A nanobody against the UPF0102 protein EDF46_0786

The starting design was a nanobody modelled against a helix and a strand of EDF46_0786, a UPF0102 protein from Actinomycetes. All the structures and binding effects described here were computed, and none was measured.

Target: MTEDRTHSSPDRGSSPDRGSRLELGAAGEEIAAEYLRECGYRVLARNWRCPEGEIDIVVADDDWVVVVEVKTRSSHAAGHPFESVTPTKLARLRRLTGAWARENPREGSRLRVDAVAVTVAGTAPPTVEHLENVA

Starting nanobody: QVQLQESGGGLVQAGGSLRLSCTYSGQVSSIRFLGWFRQAPGKERETVATIGVRLGFVQYADAVKGRFTISRDNAKDTVYLEMNSLKPEDTAVYYCASGRNMGSIDFYSNWGQGTQVTVSS

Predicted structure:
């Protein structure tokens, strides 16, 4: 009796749009984390949650703790990657930064909010745009 | 301290191509990001393209996307800018610099002397 080695793929019924957005966002967040490490930061947290919301990435060096909002798009997507940096979103990011700092005190460090946009283009190297101190 | 030297500038007709080179020396292991920047007469110096030294992430200004390519040769301590489909508005002095991230030009601190690129119609 030979075992059938033909595996049925897992259910392919997942919505392509919803699944693709989740996969794209996760890939973009990983790329942003790698980029921030190349900048000389250590990653302290990813997808950190509190009652007020979620922080995508928290990084630090000797002087700064930086809350990072990550935006990801494919190369075929329309729109500017930072189009959603509004006063309302900045205020929310500041509140989240305060919440993180209260739970994770770090003497001598200053707090900052940055935005990182990642564009993923198939097998081409991803592109990165970085805005410091958006909030 | 890092020293950077550009070369490869010149006169080229619109639609033409040119490759700029920038060799860097000194404390090379401290370099995290490299970039090409340009300054046209009467204008502010602006970012053209940047590249991460270790992982190769890139950024391009909108005006040059699809026409210019930044690349690096680890063995030669050299960063390149391949410029294709050149336009008269690409006329500028092109500078090489090293910096600490892929953000604004303000984060770049070690600058070369520049090389002139002139695109004639």
């Amino acid at each position: 009796m030979t075992e059938d080695r033909t595996h049925s793929s897992p259910d392919r019924g997942s919505s392509p749009d919803r699944g693709s957005r989740l996969e794209l966002g996760a890939a973009g967040e990983e790329i942003a984390a790698e980029y921030l490490r190349e900048c000389g930061y250590r990653v302290l947290a990813r997808n950190w949650r509190c009652p007020e919301g979620e922080i995508d990435i928290v990084v630090a060096d000797d002087d700064w703790v930086v809350v990072v909002e990550v935006k990801t798009r494919s190369s075929h997507a329309a729109g500017h990657p930072f189009e959603s940096v509004t006063p309302t979103k900045l205020a929310r990011l500041r509140r989240l930064t305060g919440a993180w700092a209260r739970e994770n005190p770090r003497e001598g460090s200053r707090l900052r909010v940055d935005a990182v946009a990642v564009t993923v283009a198939g097998t081409a190297p991803p592109t990165v745009e970085h805005l410091e101190n958006v909030a | 301290q890092v020293q950077l030297q550009e070369s490869g500038g010149g006169l080229v007709q619109a639609g033409g191509s040119l490759r700029l080179s920038c060799t860097y020396s000194g404390q090379v292991s401290s370099i995290r990001f490299l970039g090409w920047f340009r300054q046209a007469p009467g204008k502010e110096r602006e970012t053209v393209a940047t590249i991460g030294v270790r992982l190769g992430f890139v950024q391009y200004a909108d005006a040059v996307k699809g026409r210019f390519t930044i690349s690096r040769d680890n063995a030669k301590d050299t960063v390149y800018l391949e410029m294709n489909s050149l336009k008269p508005e690409d006329t500028a002095v092109y500078y090489c610099a090293s910096g600490r991230n892929m953000g604004s030009i303000d984060f770049y601190s070690n600058w070369g002397q520049g090389t002139q690129v002139t695109v004639s119609s």

Residues are numbered sequentially along each chain, without an antibody numbering scheme. The binder's CDR1 and CDR2 met the target helix carrying Glu34, Tyr35, Glu38 and Cys39. CDR2 also ran alongside the target's Pro126 to Glu129, while CDR3 reached Tyr35, Val128, His130 and Glu132. Each candidate was made from, and compared with, the best design so far, which we will call the working design.

The V58S variant's predicted affinity for the target increased. In CDR2, Val58 had packed against the target's Thr127 and formed a backbone hydrogen bond with Val128. Serine only grazed that stretch, and the binder's Phe57 lost its contact with the target's Glu34, so the contacts did not explain the gain. V58S entered the working design.

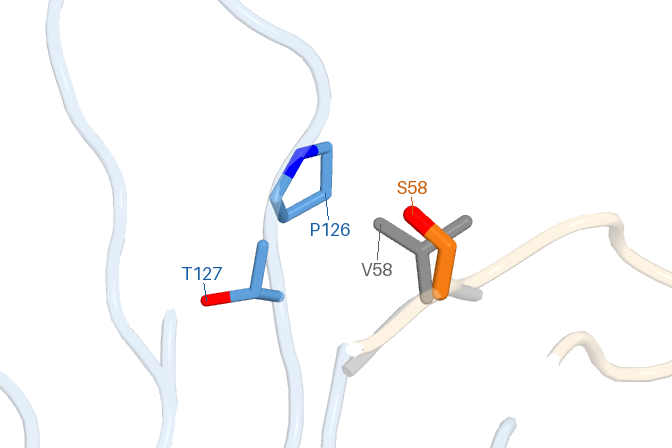
V58S beside the target's Pro126 and Thr127, with the old side chain gray, the new one orange and target residues blue. Each close-up shows one of several predicted models, with close polar atoms joined by dashes; a bond that most other predictions lack is treated as absent in the text.

In terms of modelled binding, N101E made the binder far inferior to the working design. Asn101, in CDR3, had rested on the target's His130 and hydrogen-bonded to Glu132. The glutamate instead touched Cys39 and bonded to Tyr41, with its negative charge near Glu132. In this setting, the new contacts may not have offset the lost ones and the repulsion.

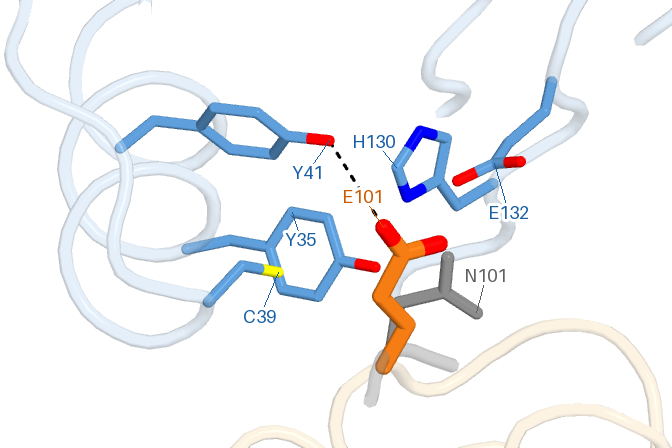
N101E with the target's Tyr35, Cys39, Tyr41, His130 and Glu132.

For the R32Y/G103L variant, predicted binding deteriorated sharply. Arg32, in CDR1, had bonded to the backbone of the target's Glu38 and packed against Cys39, while Gly103, in CDR3, had just brushed His130. The variant could not be placed reliably on the target, and either mutation might have been responsible.

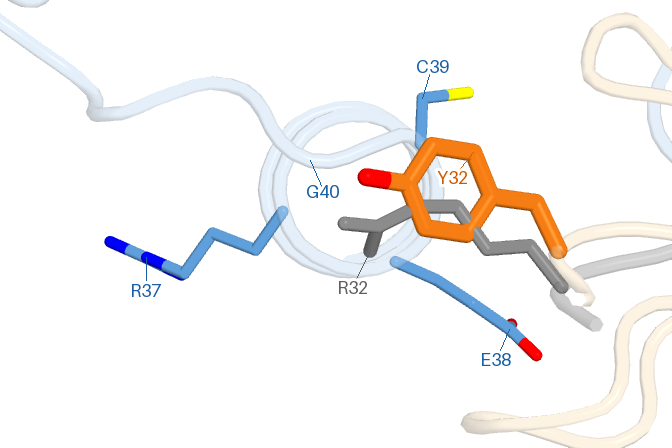
R32Y overlaid on the earlier pose, near the target's Arg37 to Gly40.

With G52L, the binder's computed affinity rose. Gly52, in CDR2, had hardly reached the target's Glu38, whereas leucine packed against it. The binder's Arg54 gained salt bridges to Glu34 and Glu38, and Ser58 gained a backbone bond to Pro126. In exchange, Val53 and Arg54 gave up their backbone bonds to Glu38, and Arg32 left Cys39. Leucine plausibly filled a gap and reseated the loop against the acidic helix. G52L joined V58S in the working design.

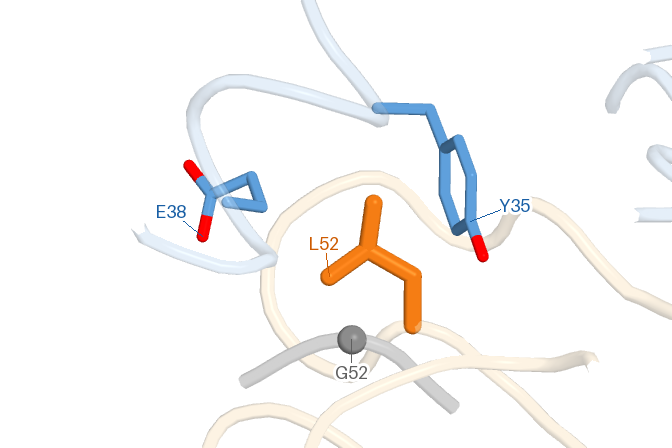
G52L with the target's Tyr35 and Glu38.

In this binder, G56R reduced predicted binding. Gly56, in CDR2, had skimmed the target's Pro125 and Pro126. Arginine packed against Pro125, but the binder's Arg54 lost its salt bridge to Glu34. The loop may have needed glycine's flexibility more than another contact, and Gly56 stayed.

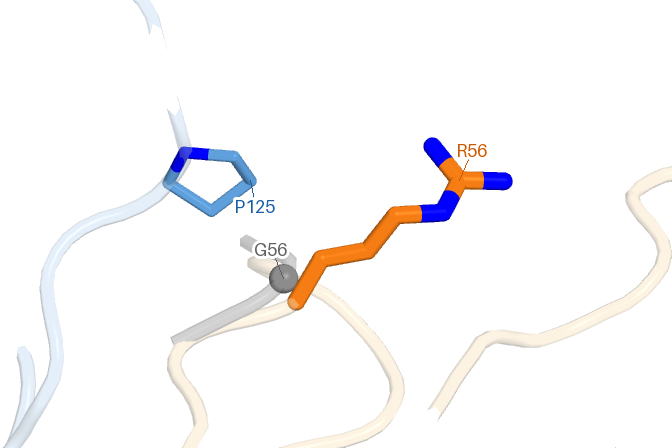
G56R beside the target's Pro125.

The F33P variant's expected affinity decreased steeply. Phe33, in CDR1, had covered the target's Tyr35, Glu38 and Cys39, and with proline no dependable pose emerged. Proline removes a broad aromatic surface and constrains the backbone, and either effect could have mattered.

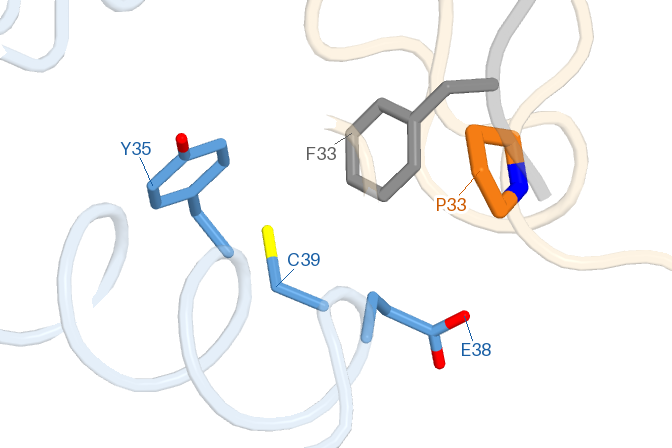
F33P with the target's Tyr35, Glu38 and Cys39.

As modelled, L55P left the binder far inferior to the working design. Leu55, in CDR2, had leaned on the target's Glu34, and the variant had no well-defined placement. Proline lacks a backbone NH and allows few backbone angles, so it may have distorted the loop.

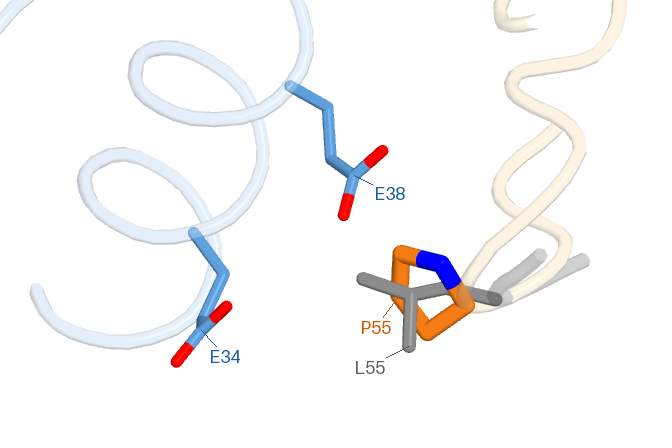
L55P overlaid on the earlier pose, beside the target's Glu34 and Glu38.

For the M102I variant, predicted binding persisted essentially unchanged. Like methionine at this CDR3 position, isoleucine packed against the target's Tyr35 and Val128 and bonded to Tyr35 through its backbone, although the neighbouring Asn101 lost its bond to Glu132. Either hydrophobic side chain seemed to serve, and the working design kept Met102.

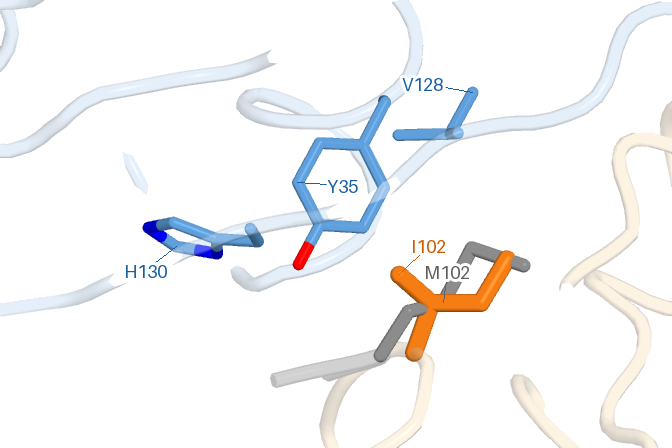
M102I with the target's Tyr35, Val128 and His130.

When the binder was modified by S58V/N101E, its computed affinity rose. The restored Val58 kept serine's backbone bonds to the target's Pro126 and Val128 and added packing against Pro125. Glu101 traded asparagine's bond to Glu132 for one to His130 and packed against both, despite the like charge of Glu132. The binder's Leu52 also reached Tyr35.

Recall that N101E alone had scored a large predicted loss. With Leu52 and Val58 present it made different contacts, which suggests that its effect depended on its surroundings, though neither mutation of this pair could be credited separately. Both were carried forward, leaving the working design with G52L and N101E relative to the start.

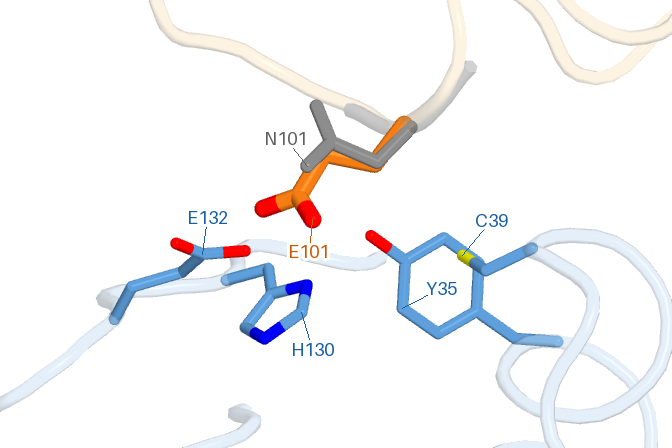
N101E with the target's Tyr35, Cys39, His130 and Glu132.

In this binder, L52W/G56R greatly reduced predicted binding. Leu52 had packed against the target's Tyr35 and Glu38, and tryptophan extended this to Glu34 and Val128 and added a hydrogen bond to Glu38. Arg56 made no lasting contact, where glycine had grazed Pro125. The binder's Phe57 gained Thr127 but lost Tyr35, and Glu101 stopped packing on His130. The large ring may have crowded its neighbours, but G56R had already been unfavorable alone, so the blame could not be assigned.

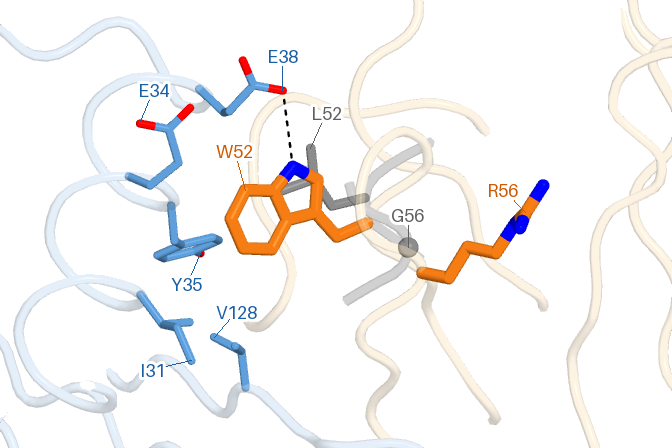
L52W/G56R with the target's Ile31, Glu34, Tyr35, Glu38 and Val128.

The R32F variant's computed affinity decreased sharply. By this point Arg32 formed a salt bridge with the target's Glu38, and with phenylalanine the complex could not be modelled reliably. An uncharged ring cannot pair with a carboxylate as arginine does, which probably accounted for the loss.

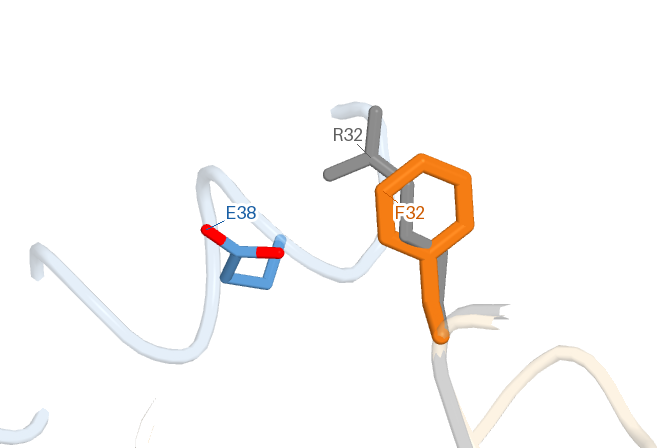
R32F overlaid on the earlier pose, beside the target's Glu38.

In predicted binding, R32V/F33G made the binder far inferior to the working design. The pair removed both the salt bridge to the target's Glu38 and the ring covering Tyr35, Glu38 and Cys39. No trustworthy pose remained, consistent with the single mutations tried at each position.

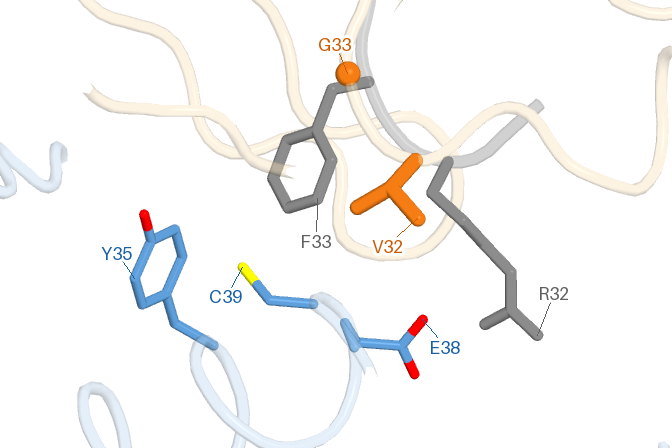
R32V/F33G with the target's Tyr35, Glu38 and Cys39.

For the R32N/V58L variant, modelled binding deteriorated badly. Arg32 had paired with the target's Glu38, and Val58 had lain against Pro125 with its backbone bonded to Pro126 and Val128. The variant's placement was uncertain. Losing arginine's charge and reach might have been enough, so this said little about Leu58.

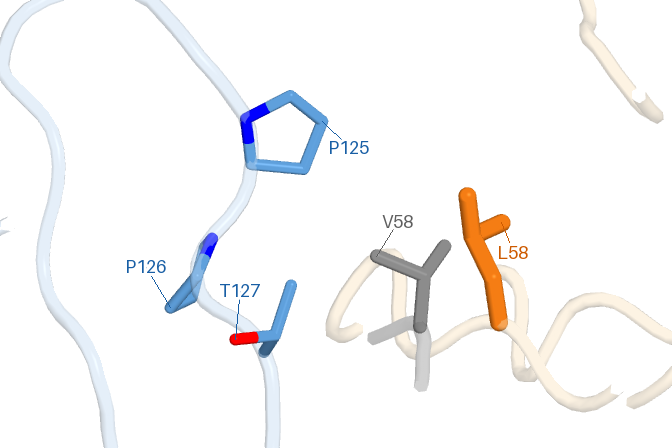
V58L with the target's Pro125, Pro126 and Thr127.

With V58F/F107Y, the binder's predicted affinity fell a long way. Phe58 kept valine's contacts and added the target's Thr127, while Tyr107, in CDR3, kept phenylalanine's packing on Glu132 and added a hydrogen bond to it. The framework's Lys65 gained a salt bridge to the target's Glu129, and only the packing of the binder's Glu101 on Glu132 was lost. These contacts did not account for so large a drop, and neither mutation was tried alone.

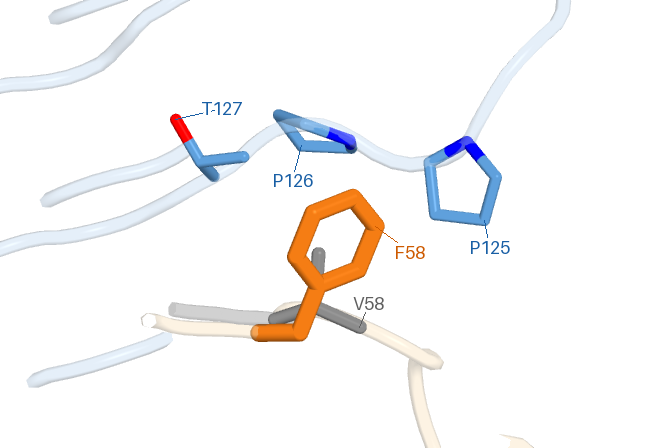
V58F with the target's Pro125, Pro126 and Thr127.

In this binder, F107I strongly reduced expected binding. Phe107 had packed against the target's Glu132, and with isoleucine no clear pose was found. The flat ring may have supported that contact, or the shape of CDR3, in a way a branched side chain could not.

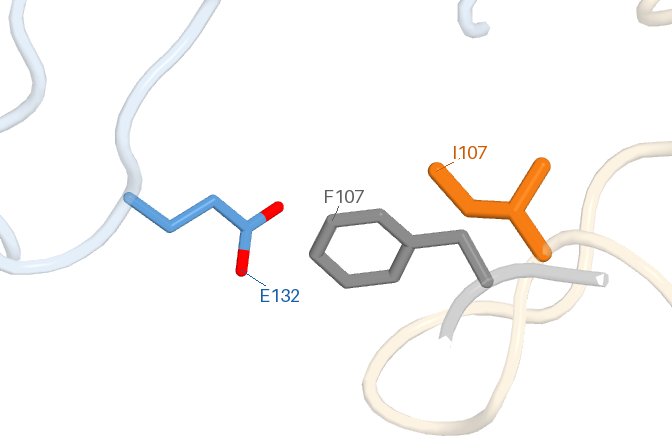
F107I overlaid on the earlier pose, beside the target's Glu132.

The F33P/L52H variant's predicted affinity decreased greatly. Phe33 and Leu52 had both packed against the target's Tyr35 and Glu38, with Phe33 also covering Cys39. The variant could not be positioned reliably, but F33P alone had done the same earlier, so the effect of His52 remained unknown.

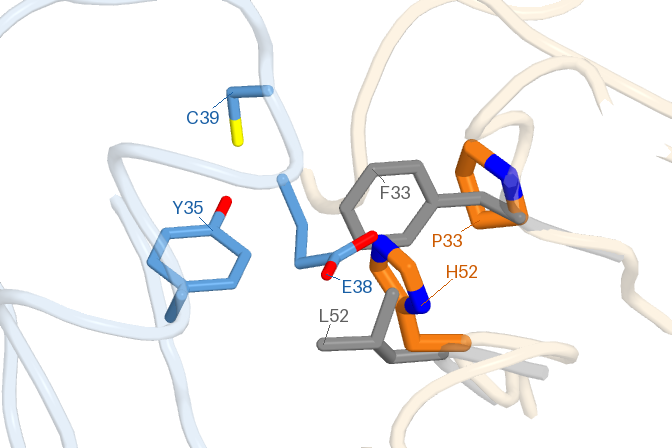
F33P/L52H with the target's Tyr35, Glu38 and Cys39.

The best design overall was therefore the one reached with S58V/N101E. It differed from the start only by G52L and N101E, its interface was modelled with confidence, and its predicted binding was far better than the starting design's.

Final nanobody: QVQLQESGGGLVQAGGSLRLSCTYSGQVSSIRFLGWFRQAPGKERETVATILVRLGFVQYADAVKGRFTISRDNAKDTVYLEMNSLKPEDTAVYYCASGREMGSIDFYSNWGQGTQVTVSS

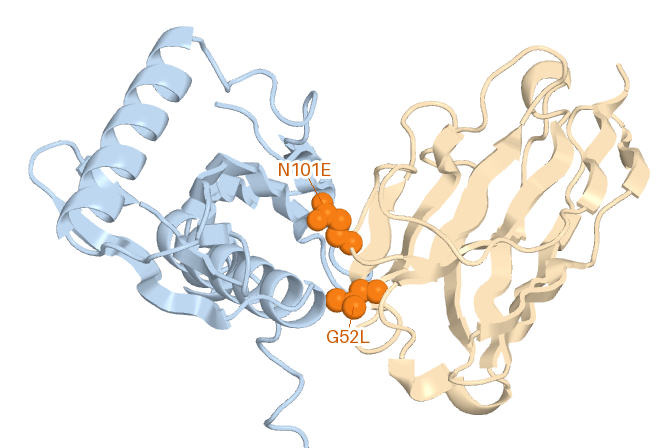
The final complex, with the target pale blue, the binder pale orange and the side chains that differ from the start as orange spheres.

So what did this target want? On its helix, the predictions favored positive charge and hydrophobic packing together. The binder's Arg32 and Arg54 paired with the target's Glu38, while Phe33 and Leu52 covered Tyr35 and Glu38. The binder's Phe57, never varied, bridged the target's Ile31 and Tyr35 to Pro126 and Val128, and position 102 accepted methionine or isoleucine against Tyr35 and Val128.

Along the strand, the predictions favored backbone hydrogen bonds from binder position 58 to the target's Pro126 and Val128, which either serine or valine could supply. Around the target's His130 and Glu132, they favored a salt bridge from the binder's Arg100, also never varied, and an aromatic ring at 107. Glutamate at 101 was favorable only as part of the design containing Leu52 and Val58.

The predictions argued against losing Arg32 or Phe107, against proline at 33 or 55, and against arginine in place of Gly56. Larger aromatics at 52, 58 and 107, tried only within double mutants, added contacts yet came with much weaker predicted binding, so extra contacts alone were a poor guide.